User: The target is a YhcH/YjgK/YiaL family protein from Trichococcus: MIYDYVKNLDVYAALLPRLANYKNFLADSKELAVGRYELPDGDFVLIQEGTTKPVSEGKFEAHEKFLDLQVVVAGQEQIKWQNVALLSETAAYDPATDKVNFSGEGDVLSITEGMFYIMFPQDGHMACVHLDAPSPYRKLVIKIKL
The starting design is a 73-residue minibinder: QDQLAVLEFLSKDPEAKKIHNRLMRGLSEKNRQRLMDLIAAGEFSDDDARALGFSPEDAAQAREVVEKFKASQ

Computed backbone of the complex, before any changes:
Amino acid sequence: MIYDYVKNLDVYAALLPRLANYKNFLADSKELAVGRYELPDGDFVLIQEGTTKPVSEGKFEAHEKFLDLQVVVAGQEQIKWQNVALLSETAAYDPATDKVNFSGEGDVLSITEGMFYIMFPQDGHMACVHLDAPSPYRKLVIKIKL
Amino acid sequence: QDQLAVLEFLSKDPEAKKIHNRLMRGLSEKNRQRLMDLIAAGEFSDDDARALGFSPEDAAQAREVVEKFKASQ
Repeated sequence: MIYDYVKNLDVYAALLPRLANYKNFLADSKELAVGRYELPDGDFVLIQEGTTKPVSEGKFEAHEKFLDLQVVVAGQEQIKWQNVALLSETAAYDPATDKVNFSGEGDVLSITEGMFYIMFPQDGHMACVHLDAPSPYRKLVIKIKL
Repeated sequence: QDQLAVLEFLSKDPEAKKIHNRLMRGLSEKNRQRLMDLIAAGEFSDDDARALGFSPEDAAQAREVVEKFKASQ
């Protein structure tokens, strides 16, 4: 799992060369319309708005076909993270949604405006959650095809 | 088929972004994809405007966005 500021995105470009292709778009994507947008090489981006939900209502998930590159462009969210090796599978992989679900415990991280995180297939996560109070957010979810 | 160049253009042109966002708001998800594909192709005909259900004013604004995008390439 990677968790950093967008200004440091180039640090990871050797690991994920396609990050360099998306850097300019990420820098000024505020106010683009909510929706799905197609990217090169079978990648795509979801532009999303919402309000966080209590962490107790979240479920761990992981993905097999795509990496998640998630960027908070306004507001904030919290995420909960754990390596899937330390989680218990609760729903088998669904290829239609690219999702497998888990139960267990993990660490809470705060994602504020201008921050990103990357979830690899081994990264079990809950997104758009909160410990204390609901928070509005606007974010990009870039799905990078494996 | 990809839309990355359009997204980068819109990120750098606030006036075009404002027009684009307004046009998108009135469209179904399918027609939002159609508009994005037309902008990316640099093409916007009268038939395209009709298929999207655009008024003459909205069609003119869509053409403005397409022409600004083409000029940025």
Where do they meet?

Reply: The binder's opening loop and first three helices cover a patch that includes the target's helical Tyr22, Phe25 and Asp28, its loop from Glu31 to Val34, and the strand running on to Pro40. All structures and effects here are computational predictions, judged at the interface, with nothing measured.

User: Does the mutant with E8K and H20R bind more tightly than the starting design?

Reply: No, predicted binding is weaker. The binder's Glu8, in helix 1, grazes the target's Asn21, Asn24 and Phe25, while its His20, in helix 2, brushes the target's Tyr37. The mutant has no reliable pose to show which added positive charge matters.

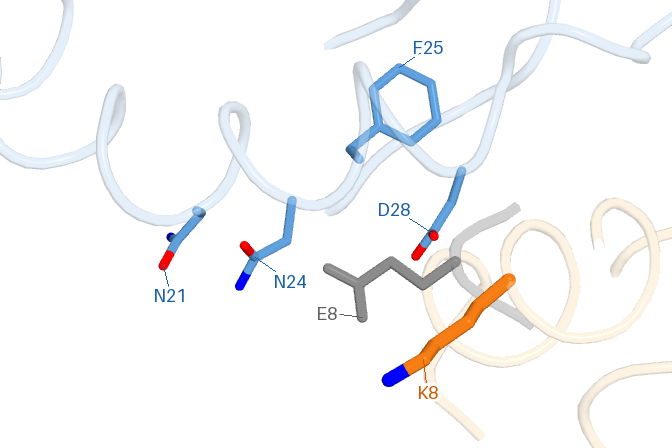
E8K beside the target's Asn21, Asn24, Phe25 and Asp28, with the old side chain gray, the new one orange and target residues blue. Only one of the repeated predictions is pictured each time, with dashes for its possible hydrogen bonds; some don't hold up in repeat predictions, and the text doesn't count them.

User: Would L10I with Q33K change binding?

Reply: No, the prediction is essentially the same. In helix 1, isoleucine keeps leucine's contact with the target's Leu32. In helix 3, lysine gives up glutamine's hydrogen bond to the backbone of the target's Arg36 and only skims Glu38, suggesting that bond is dispensable.

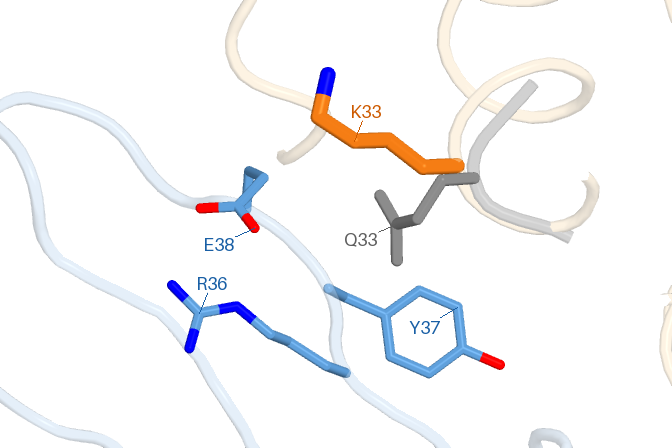
Q33K with the target's Arg36, Tyr37 and Glu38.

User: Does the N21K mutant hold onto the target as well as before?

Reply: Yes, and far better in the prediction, making it the running best. The binder's Asn21, in helix 2, hydrogen-bonds to the backbone of the target's Glu31 and Ala33 and touches Leu32 and Ala33. Lysine keeps only the Ala33 contact. Elsewhere, the binder's Leu4 gains the target's Phe25, while its Leu10 leaves the target's Leu32. These contacts don't readily explain so large a gain.

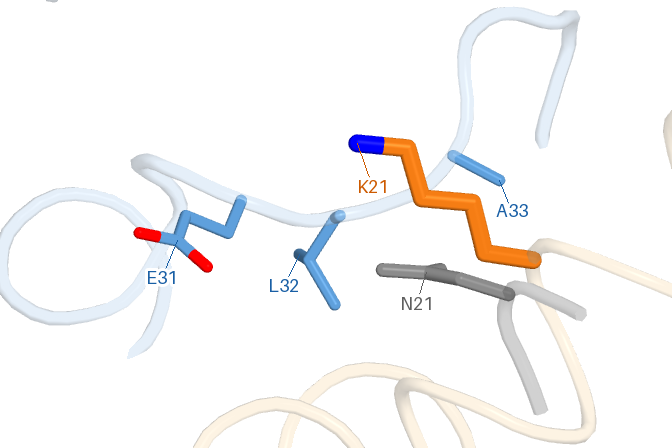
N21K with the target's Glu31, Leu32 and Ala33.

User: True or false: K17E with Q33E would cost binding.

Reply: True, much of the predicted binding is lost, and no dependable pose remains. The binder's Lys17, in helix 2, lies against the target's Glu31 and Leu32, and its Gln33 bonds to the target's Arg36 backbone. An acid beside Glu31 may be repelled, though either mutation could be responsible.

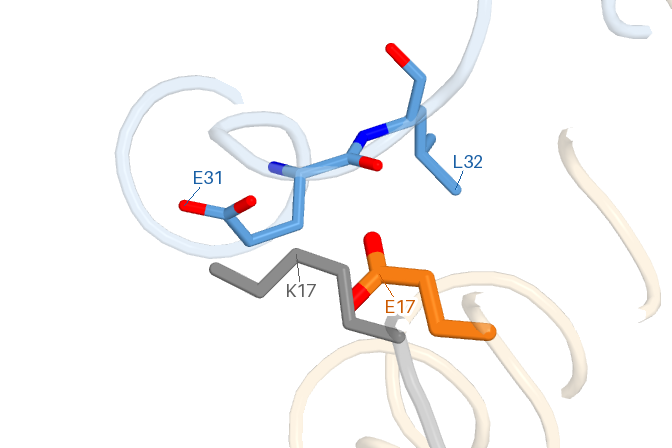
K17E with the target's Glu31 and Leu32.

User: Evaluate the effect of K17Y with M36L on affinity.

Reply: Predicted affinity falls sharply, with no trustworthy pose. Tyrosine removes the positive charge beside the target's Glu31, and branched leucine replaces the flexible helix 3 methionine resting on the target's Tyr37. Either could spoil the fit.

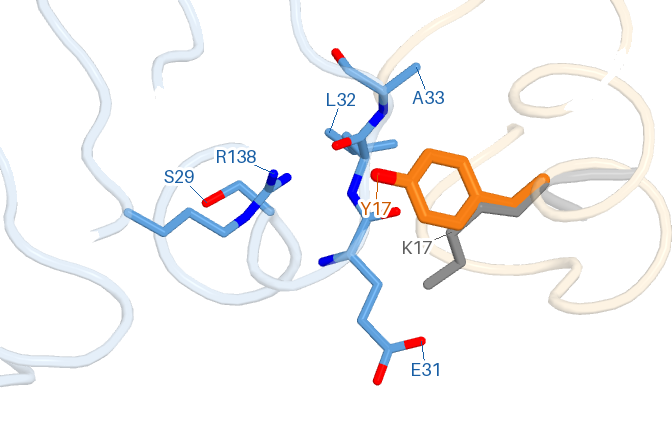
K17Y overlaid on the earlier design's pose, near the target's Glu31, Leu32 and Ala33.

User: Would K17R with Q33N help or hurt?

Reply: They are predicted to help, and both enter the running best. Arginine keeps the positive charge and the contacts with the target's Glu31 and Leu32. The shorter asparagine loses the bond to the target's Arg36 and grazes Glu38. The binder's Glu8 settles against the target's Phe25, while its opening loop loses several contacts. Neither mutation can be credited alone.

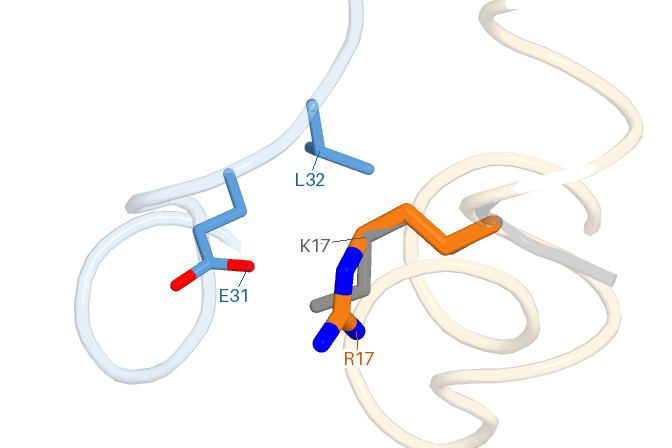
K17R with the target's Glu31 and Leu32.

User: Does the mutant with Q3A and L7R bind more tightly than the running best?

Reply: No, modelled binding is far weaker, and its placement is uncertain. Alanine trims the opening loop's Gln3, which lies against the target's Glu38 and hydrogen-bonds to its backbone. Arginine replaces Leu7 of helix 1, putting a charge against the target's Phe25 and Tyr37, rings that probably prefer a nonpolar neighbor.

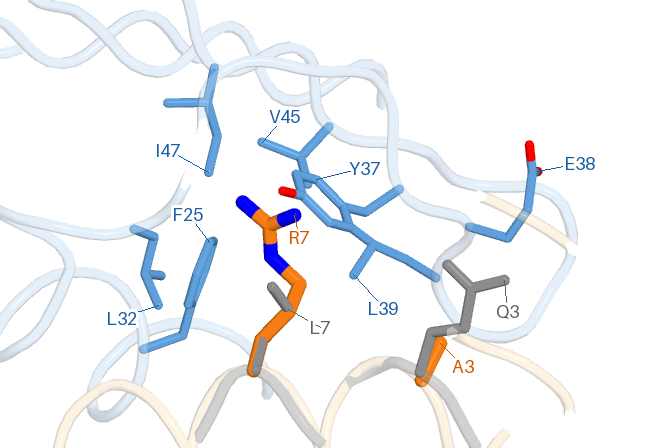
L7R and Q3A overlaid on the earlier pose, near the target's Phe25, Tyr37 and Glu38.

User: Would E8W, R17E and M24F together change binding?

Reply: Yes, it is expected to be much weaker, with no convincing pose. Bulky rings replace the binder's Glu8, against the target's Phe25, and its helix 2 Met24, against the target's Tyr37. An acid also returns beside the target's Glu31. Crowding and repulsion are both plausible.

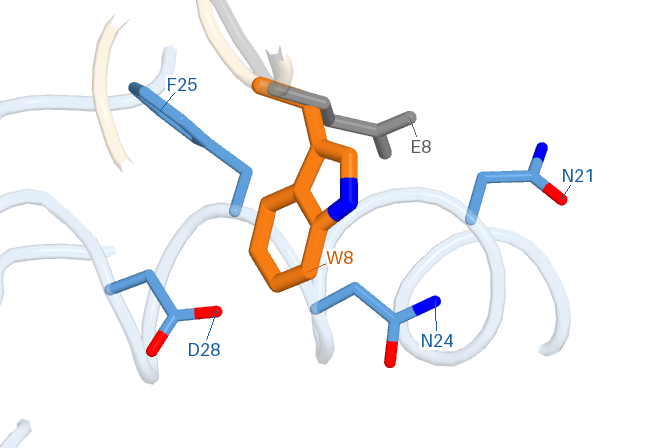
E8W overlaid on the earlier pose, near the target's Asn24, Phe25 and Asp28.

User: With E8M and R32E, does the binder hold on as well as before?

Reply: No, it is predicted to hold far less well. Methionine removes the binder's charge next to the target's Phe25, and glutamate reverses that of its helix 3 Arg32, which only brushes the target's Val34. With no reliable pose, the contacts leave the loss unexplained.

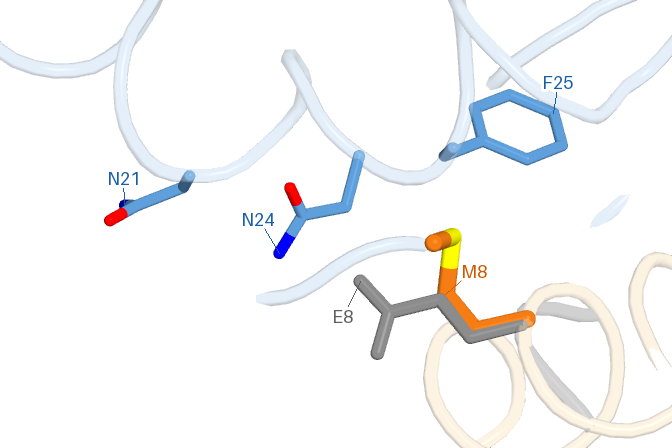
E8M overlaid on the earlier pose, near the target's Asn21, Asn24 and Phe25.

User: True or false: D2S with S11I would cost binding.

Reply: False, predicted binding improves, and both join the running best. Binder position 2, in the opening loop, skims the target's Pro40 either way. In helix 1, Ser11 touches only the target's Asp28, whereas isoleucine also reaches Phe25 and Leu32. The binder's Leu7 gains that same Leu32, though its Arg17 loses it. Fuller hydrophobic packing is a likely explanation, but S11I isn't tested alone.

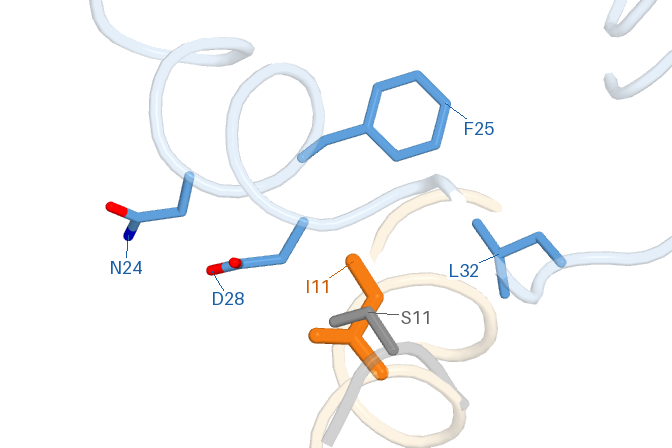
S11I with the target's Asn24, Phe25, Asp28 and Leu32.

User: Evaluate the effect of L4M on affinity.

Reply: Computed affinity decreases. The binder's Leu4, in helix 1, nestles among the target's Tyr22, Phe25, Leu39 and Pro40. Methionine keeps all but Phe25, so leucine's branched tip seems to fit better in this design.

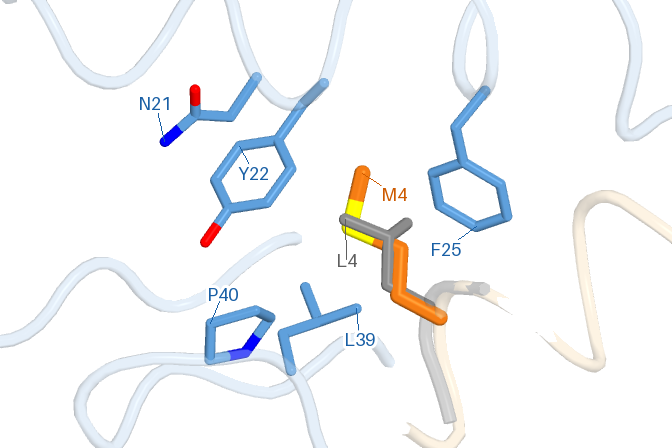
L4M with the target's Tyr22, Phe25, Leu39 and Pro40.

User: Would S2L help or hurt?

Reply: It hurts badly in the prediction. The binder's Ser2 just reaches the target's Pro40, and leucine makes no lasting contact. So slight a lost contact doesn't explain the drop; perhaps this loop position prefers a small polar residue.

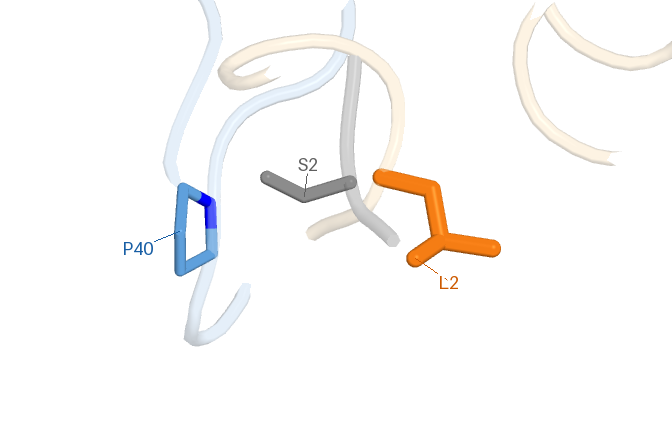
S2L with the target's Pro40.

User: Does the mutant with L4I and R17E bind more tightly than the running best?

Reply: No, predicted binding is far weaker. Isoleucine retains the target's Tyr22 and Leu39 but loses Phe25 and Pro40. The binder's Glu17 still touches the target's Glu31, now placing two negative charges together. Poorer packing and repulsion may both contribute.

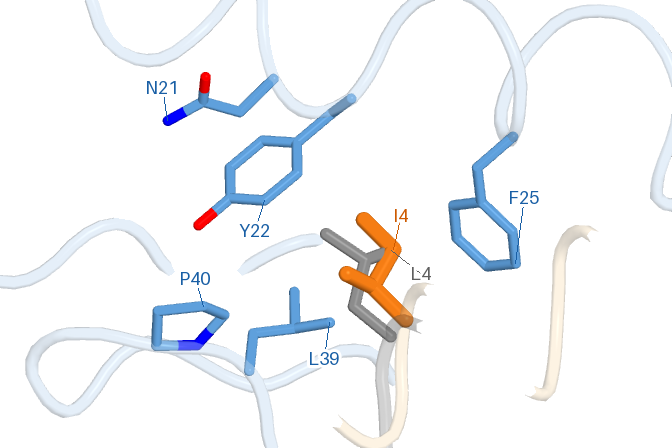
L4I with the target's Tyr22, Phe25, Leu39 and Pro40.

User: Would K70R change binding?

Reply: No, the prediction is about the same. Binder position 70 is in helix 5, where neither lysine nor arginine steadily touches the target.

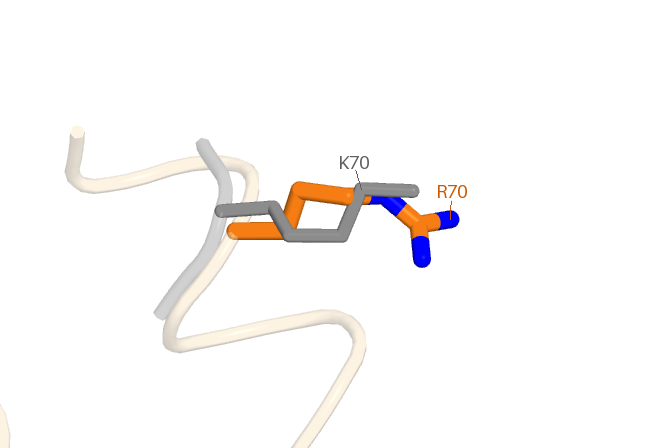
K70R, with no target residue close enough to draw.

User: Does the I11L mutant hold on as well as before?

Reply: No, it is expected to hold less well. Both side chains meet the target's Phe25, Asp28 and Leu32, so the contacts don't explain it. Isoleucine branches nearer the backbone and may fit more snugly.

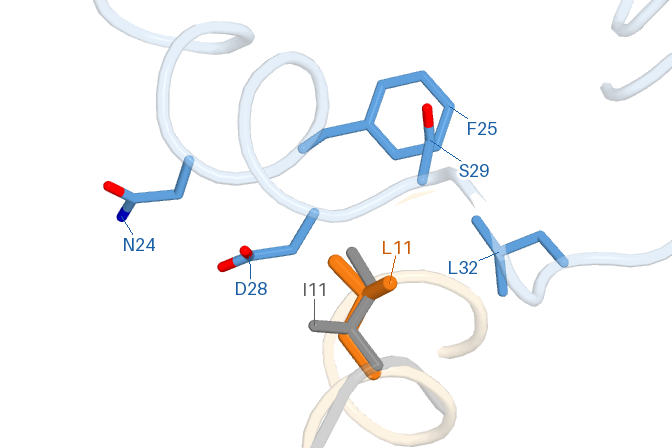
I11L with the target's Phe25, Asp28 and Leu32.

User: True or false: L7R, E8M and R32Y together would cost binding.

Reply: True, the predicted loss is large, and no dependable pose emerges. The binder's Leu7 sits among the target's Phe25, Leu32 and Tyr37, while its Glu8 and Arg32 make only glancing contacts. A charge in that hydrophobic cluster is a natural suspect, but E8M also appears in another much weaker mutant.

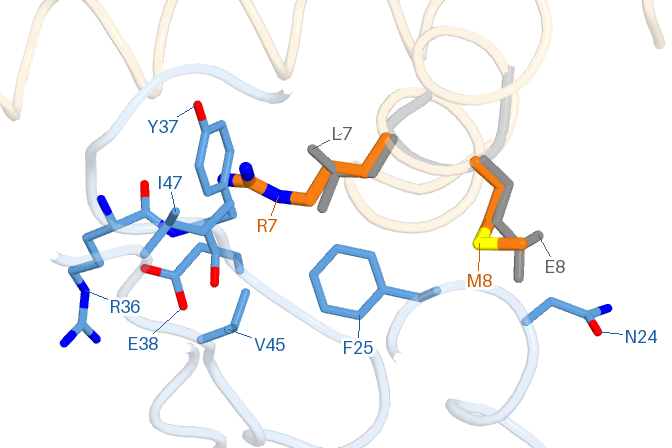
L7R and E8M overlaid on the earlier pose, near the target's Asn24, Phe25 and Tyr37.

User: Evaluate the effect of S2D, L4M and R32G on affinity.

Reply: Predicted affinity increases, and all three enter the running best. The restored Asp2 goes beyond serine's light touch to rest on the target's Leu39 and Pro40. Met4 keeps only Pro40 of leucine's four partners, and Gly32 loses arginine's brush with the target's Val34. The binder's Gln3 regains a backbone-to-backbone hydrogen bond with the target's Glu38, and both Gln3 and His20 now meet the target's Tyr37. Since L4M alone is unfavorable, a reseated opening loop may be compensating.

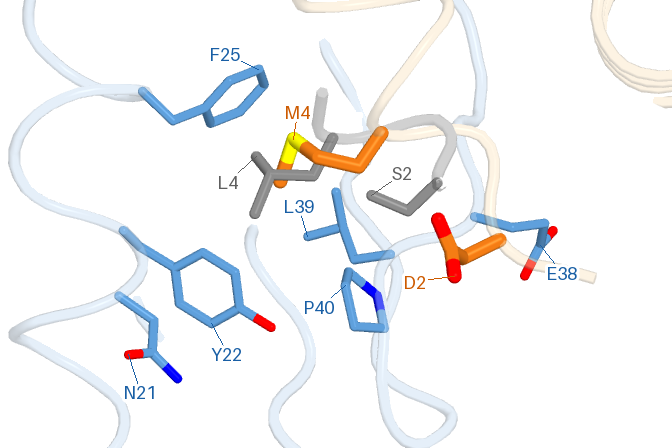
L4M and S2D with the target's Glu38, Leu39 and Pro40.

User: Would L7Q, R17G and M36F help or hurt?

Reply: They are predicted to hurt greatly, leaving no reliable pose. Glutamine puts a polar group where leucine meets the target's Phe25 and Tyr37, glycine removes the side chain touching its Glu31, and phenylalanine adds bulk where methionine meets its Tyr37. Their effects can't be separated.

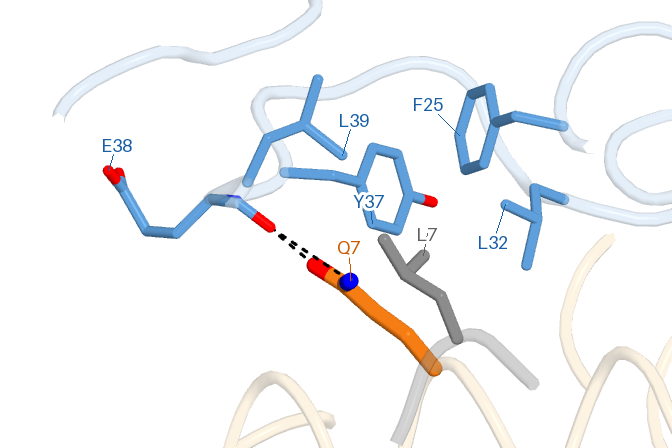
L7Q with the target's Phe25, Leu32 and Tyr37.

User: Which design is best overall?

Reply: The one carrying L4M, S11I, K17R, N21K, R32G and Q33N, with a confidently modelled interface and far better predicted binding than the start: QDQMAVLEFLIKDPEARKIHKRLMRGLSEKNGNRLMDLIAAGEFSDDDARALGFSPEDAAQAREVVEKFKASQ

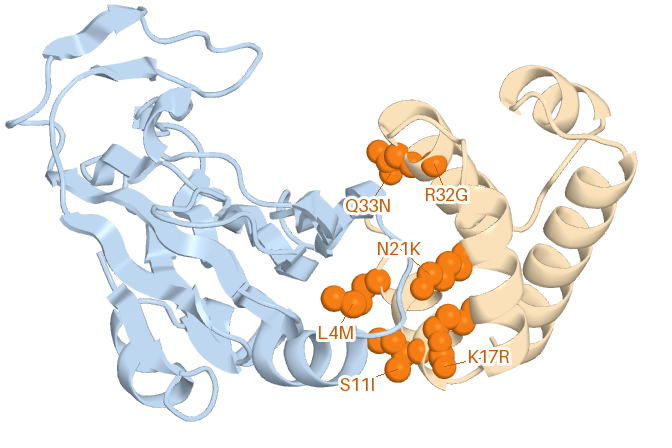
The final complex, with the target pale blue, the binder pale orange and side chains that differ from the start as orange spheres.

User: What does this target want from a binder?

Reply: The predictions favor nonpolar cover for the target's Phe25, Leu32 and Tyr37. The binder's Leu7 spans the two rings, its Ile11 meets the target's Asp28 and Leu32, and its Met24 and Met36 join His20 around the target's Tyr37. Isoleucine beats leucine at position 11.

They also favor a positive side chain at binder position 17, beside the target's Glu31, and lysine at 21, against the target's Ala33, the clearest gain from a single mutation. Along the target's strand, the binder's Asp2 rests on Leu39 and Pro40, and its Gln3 and Asn33 hydrogen-bond to Glu38. Binder position 4 wants a hydrophobic residue, with methionine coming out ahead only alongside S2D and R32G.

The predictions argue against leucine at binder position 2. They also disfavor an acid at 17, polar or charged residues at 7, and replacing Glu8, Met24 or Met36, though that evidence comes only from combined mutations.